Q: The target is fibrillin from Sphingomonadales: MADVAALKVELISVASQTDNGFEAGGAAVDRIKVLSAALESANPTPDPAQQAEMLRGRWQLLYSSFGLERETTLARLSFNVLPKIGVRVNSVWQEVQPERALYDNIVECEEGPVIVEGRYAAQSGSRLGVEFYRAFSVLGMDHYDGAIDNGKIPSLHSDVTFLDRDFRLNRGGFGNLYVLQLIDRSPSVWSRDL
The starting antibody Fv is: VH: EVQLLESGGGLVQPGGSLRLSCAASGFDFVNYLMAWVRQAPGKGLEWVSRIGIFTDKKHYADSVKGRFTISRDNSKNTLYLQMNSLRAEDTAVYYCAGFGYVVVKKKGKKKKILVGHWGQGTLVTVSS VL: DIQMTQSPSSLSASVGDRVTITCRASQSVYNYLAWYQQKPGKAPKLLIYKTSILQTGVPSRFSGSGSGTEFSLTISGLQPDDFATYYCQQFFSKKWTFGQGTKVEIK

A: All structures and binding effects here are computed rather than measured, and may be mistaken.

Q: Numbering each chain sequentially, take arginine in place of both VH Leu33 (CDR-H1) and framework VL Tyr49, and asparagine in place of VH Lys111 (CDR-H3). The leucine and tyrosine cover target Gly140 to Asp142; the lysine grazes target Glu110. Is predicted binding weaker than at the start?

A: Yes, far weaker, with no reliable pose. Arginines may suit the nonpolar patch around target Met141 poorly.

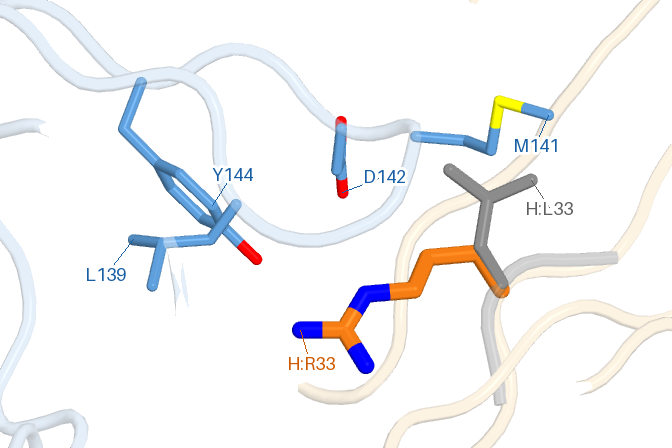
Arginine in place of VH Leu33, overlaid on the earlier pose near target Met141 and Asp142 (old side chain gray, new orange, target blue). Only one of the repeated predictions is pictured each time, with dashes for its possible hydrogen bonds; a bond that most other predictions lack is treated as absent in the text.

Q: VH Phe54 in CDR-H2 touches target Pro83, Ile85 and Tyr144, while VH Lys57 salt-bridges target Asp142. Do tyrosine and methionine, respectively, make a better or worse binder?

A: Neither; predicted binding stays comparable. The tyrosine keeps target Pro83 and Ile85, and the methionine makes no lasting contact, suggesting that this salt bridge is dispensable.

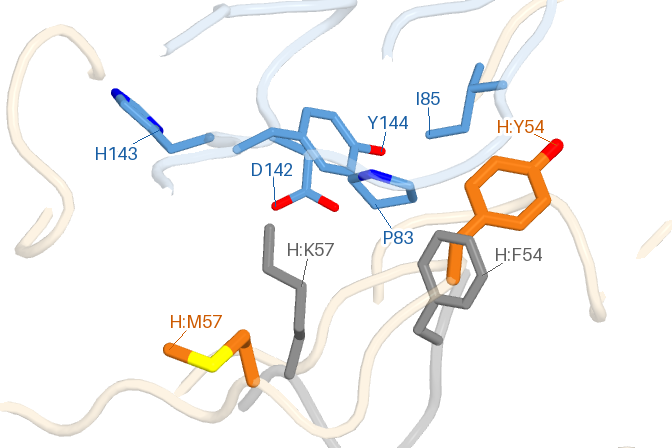
Tyrosine and methionine in place of VH Phe54 and Lys57, near target Ile85 and Asp142.

Q: In CDR-H3, VH Lys112 salt-bridges target Glu111 and VH Leu114 rests against target Gly140. Tell me if leucine and arginine, respectively, compromise binding.

A: Yes, severely, in the prediction. No dependable pose emerges; losing a charge pair or burying arginine could be responsible.

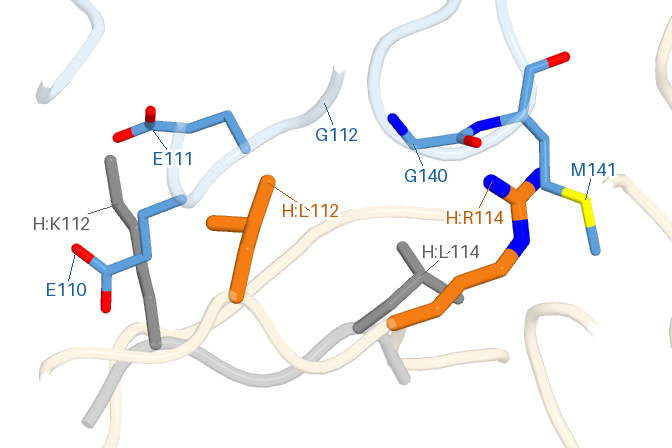
Leucine and arginine in place of VH Lys112 and Leu114, overlaid on the earlier pose near target Glu111 and Gly140.

Q: VL Tyr49 hydrogen-bonds to target Gly140's backbone, and VL Lys94 in CDR-L3 salt-bridges target Asp145. Are phenylalanine and serine, respectively, a gain or a loss?

A: A predicted loss. Both still touch the target, but the hydrogen bond and salt bridge disappear, probably explaining the decline.

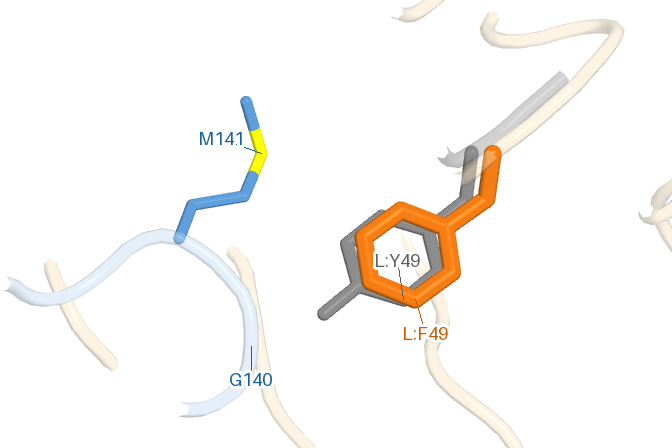
Phenylalanine in place of VL Tyr49, near target Gly140 and Met141.

Q: Consider tyrosine in place of VH Arg50 (CDR-H2) and VH Lys112, which pair with target Asp142 and Glu111, plus asparagine in place of VL Phe91 (CDR-L3), which contacts target Val138 and Met141. Does this design bind less well?

A: Yes, far less well by prediction, without a trustworthy pose. Removing salt bridges and aromatic packing together is plausibly too costly.

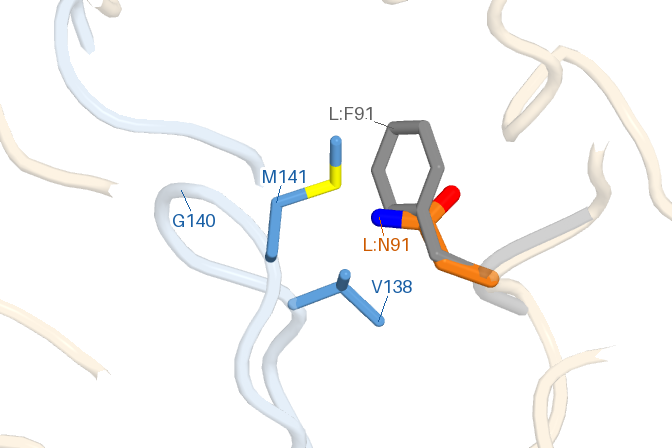
Asparagine in place of VL Phe91, overlaid on the earlier pose near target Val138 and Met141.

Q: VH Leu114 and VL Tyr49 both meet target Gly140. Do phenylalanine and glutamate, respectively, make the binder better or worse?

A: Worse, as modelled. The phenylalanine reaches target Gly140 and Met141, but the glutamate disengages and VL Lys94 loses its salt bridge. Those losses probably outweigh the added packing.

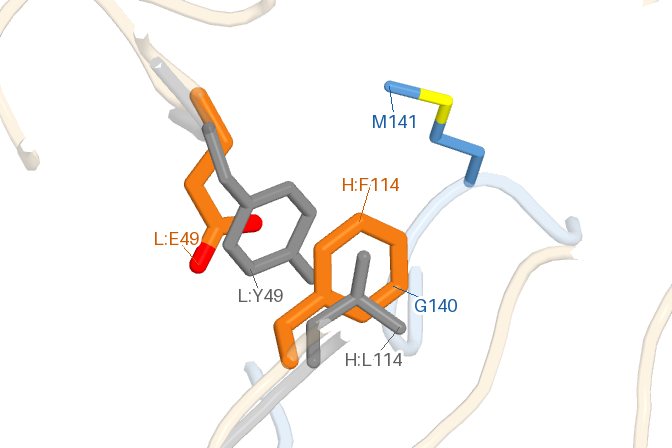
Phenylalanine and glutamate in place of VH Leu114 and VL Tyr49, near target Gly140 and Met141.

Q: VH Tyr101 in CDR-H3 hydrogen-bonds to the target backbone at Glu111 and Gly140; VL Phe91 lies against target Val138 and Met141. Tell me if arginine and valine, respectively, compromise binding.

A: Yes, predicted binding falls sharply, leaving the pose uncertain. Neither replacement seems likely to reproduce the lost ring's packing.

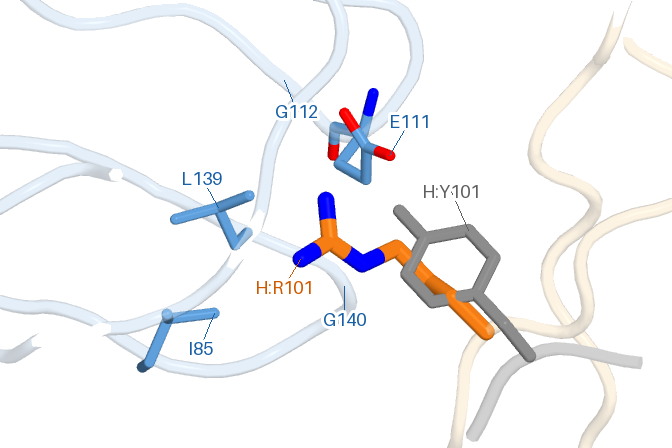
Arginine in place of VH Tyr101, overlaid on the earlier pose near target Glu111 and Gly140.

Q: What about threonine in place of VH Leu114 and leucine in place of VL Phe91, which together cover target Val138, Gly140 and Met141: gain or loss?

A: A large predicted loss, with no convincing pose. The smaller side chains may leave this patch underfilled.

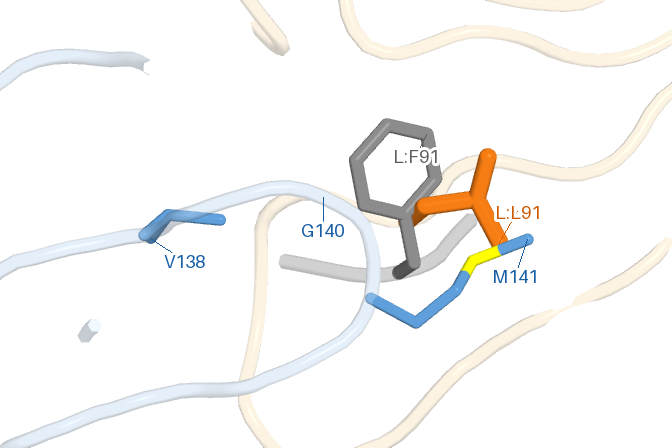
Leucine in place of VL Phe91, near target Val138 and Met141.

Q: VH Phe54 touches target Pro83, Ile85 and Tyr144; VL Phe92 in CDR-L3 touches target Ser191 and Leu194. With histidine and isoleucine, respectively, is binding weaker?

A: No, it is predicted to be stronger, and this becomes the running best. The histidine keeps target Ile85. The isoleucine meets target Val138 and Leu194, and its backbone hydrogen-bonds to target His143, perhaps seating the loop better.

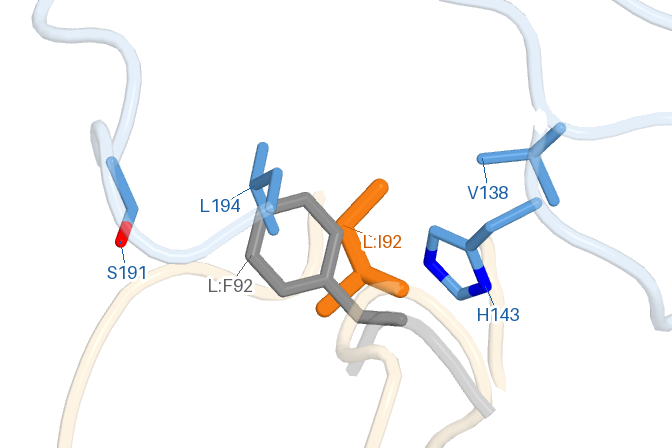
Isoleucine in place of VL Phe92, near target Val138, His143 and Leu194.

Q: VH Lys111 and VL Ser93 (CDR-L3) graze target Glu110 and His143, while VL Tyr49 contacts target Gly140 and Met141. Are arginine, asparagine and valine, respectively, better or worse?

A: Worse, in the prediction. The arginine stays peripheral and the asparagine's backbone bonds to target His143, but the valine loses contact, possibly being too short.

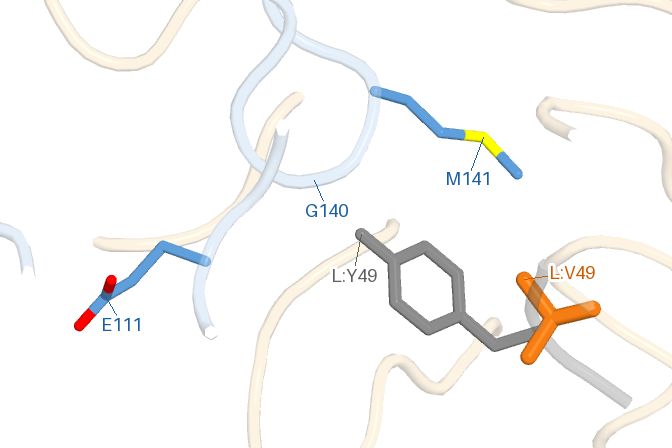
Valine in place of VL Tyr49, near target Gly140 and Met141.

Q: VH Gly52 in CDR-H2 skims target Asp142, VH Tyr101 bonds to target Glu111 and Gly140, and VL Phe91 contacts target Val138 and Met141. Tell me if serine, leucine and tyrosine, respectively, compromise binding.

A: They don't; predicted binding strengthens, and all three carry forward. The serine and VH Ile53's backbone hydrogen-bond to target Asp142, the leucine lies across target Glu111, Leu139 and Gly140, and the tyrosine's backbone bonds to target His143. Together these apparently outweigh the lost hydrogen bonds, including VL Tyr49's.

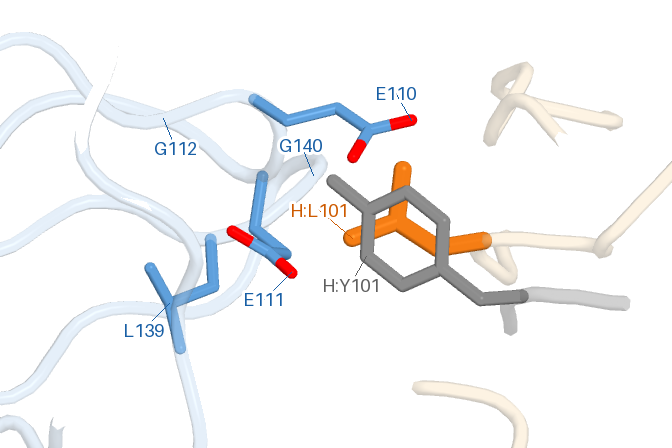
Leucine in place of VH Tyr101, near target Glu111, Leu139 and Gly140.

Q: VH Leu114 now covers target Gly140 and Met141, while the backbones of VL Tyr91 and Ile92 bond to target His143. Are methionine, phenylalanine and threonine, respectively, a gain or a loss?

A: A computed loss. VL Tyr49 regains its hydrogen bond, but both bonds to target His143 vanish and the methionine misses target Met141, likely loosening the fit.

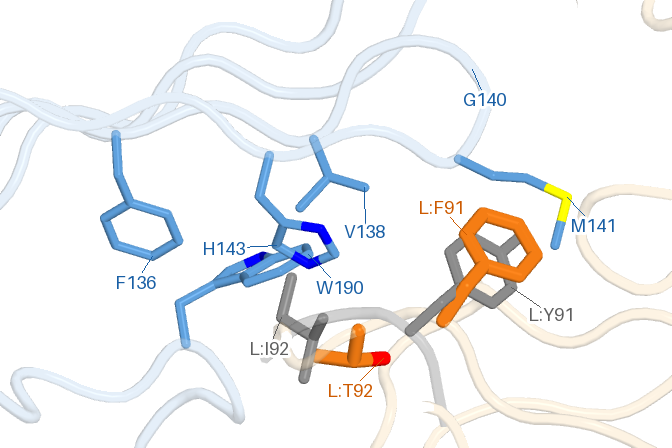
Phenylalanine and threonine in place of VL Tyr91 and Ile92, near target Met141 and His143.

Q: VH Lys112 and VL Lys94 salt-bridge target Glu111 and Asp145. With asparagine and glutamine, respectively, does the design bind less well than the running best?

A: Yes, less well, as predicted. Both salt bridges go, although the glutamine hydrogen-bonds to target Asp145. Charge appears to matter at one or both positions.

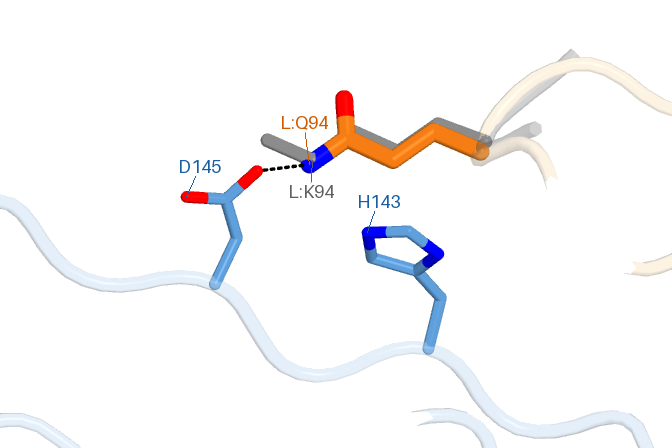
Glutamine in place of VL Lys94, near target His143 and Asp145.

Q: In CDR-L1, VL Tyr32 contacts target Pro113 and Trp190, and VL Ala34 brushes target Met141. Do tryptophan and serine, respectively, make a better or worse binder?

A: Neither; predicted binding is similar, so the running best stands. The serine stays marginal, while the tryptophan adds target Ile115, Phe136 and Val138, extra contact without evident benefit.

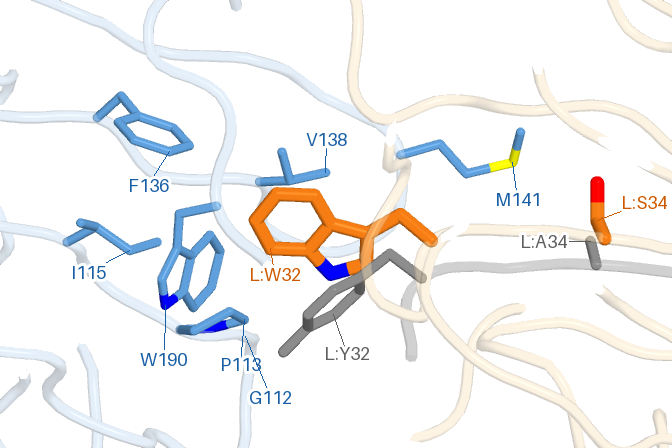
Tryptophan and serine in place of VL Tyr32 and Ala34, near target Pro113, Met141 and Trp190.

Q: VH Leu101 touches target Glu111, Leu139 and Gly140; VL Ser28 in CDR-L1 touches target Val189. Tell me if asparagine and arginine, respectively, compromise binding.

A: Yes, binding is expected to suffer. The asparagine hardly engages, and the arginine, though touching target Val189 and Trp190, approaches target Arg58. Lost packing and charge repulsion may both contribute.

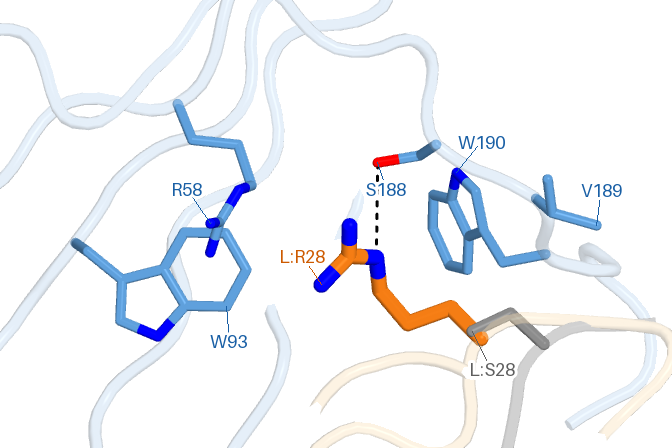
Arginine in place of VL Ser28, near target Arg58, Val189 and Trp190.

Q: VH Val103 in CDR-H3 has no persistent target contact, while VL Tyr32 meets target Pro113 and Trp190. Is leucine in place of each a gain or a loss?

A: A large predicted gain, and both are kept. VH Leu103 remains unengaged, VL Leu32 meets target Pro113 and Val138, and VL Tyr30 gains contact with target Pro113 and a backbone hydrogen bond with target Val189. The smaller VL side chain may let CDR-L1 settle closer, though neither mutation is tested alone.

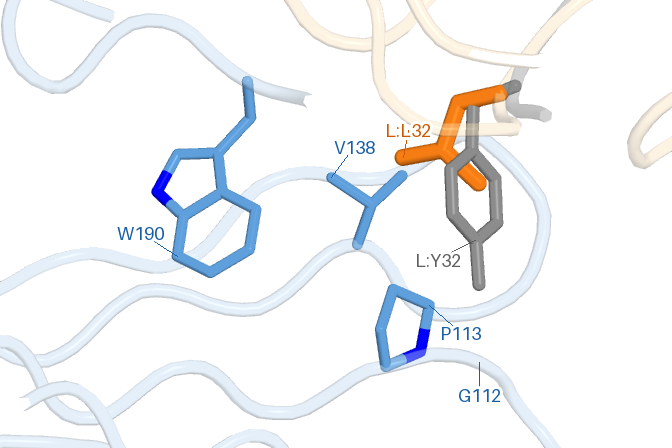
Leucine in place of VL Tyr32, near target Pro113, Val138 and Trp190.

Q: Which design is best overall?

A: That one, predicted to bind far better than the start. It carries VH Ser52, His54, Leu101 and Leu103 with VL Leu32, Tyr91 and Ile92: VH: EVQLLESGGGLVQPGGSLRLSCAASGFDFVNYLMAWVRQAPGKGLEWVSRISIHTDKKHYADSVKGRFTISRDNSKNTLYLQMNSLRAEDTAVYYCAGFGLVLVKKKGKKKKILVGHWGQGTLVTVSS VL: DIQMTQSPSSLSASVGDRVTITCRASQSVYNLLAWYQQKPGKAPKLLIYKTSILQTGVPSRFSGSGSGTEFSLTISGLQPDDFATYYCQQYISKKWTFGQGTKVEIK

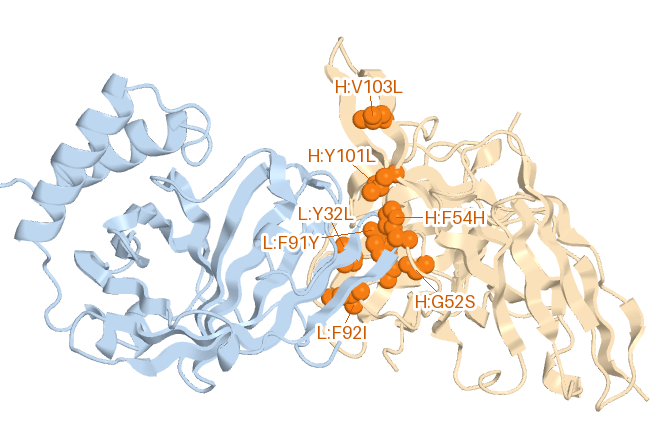
The final complex, with the target pale blue, the binder pale orange and mutated side chains as orange spheres.

Q: What does this target want from a binder?

A: The predictions favor nonpolar cover over target Val138 to Met141, from leucines at VH 101 and 114 and an aromatic ring at VL 91. Around it, they favor positive VH Arg50, VH Lys112 and VL Lys94 facing target Asp142, Glu111 and Asp145, with small, polar VH Ser52 bonding to target Asp142 and the CDR-L3 backbone to target His143. Leucine suits VL 32, beside VL Tyr30 against target Pro113, Val189 and Trp190.

Because mutations come in groups, individual preferences are inferred. The predictions disfavor adding charge over the nonpolar patch, shrinking VL 91, removing those salt bridges, placing arginine near target Arg58, and replacing VL Tyr49, at least while it contacts target Gly140.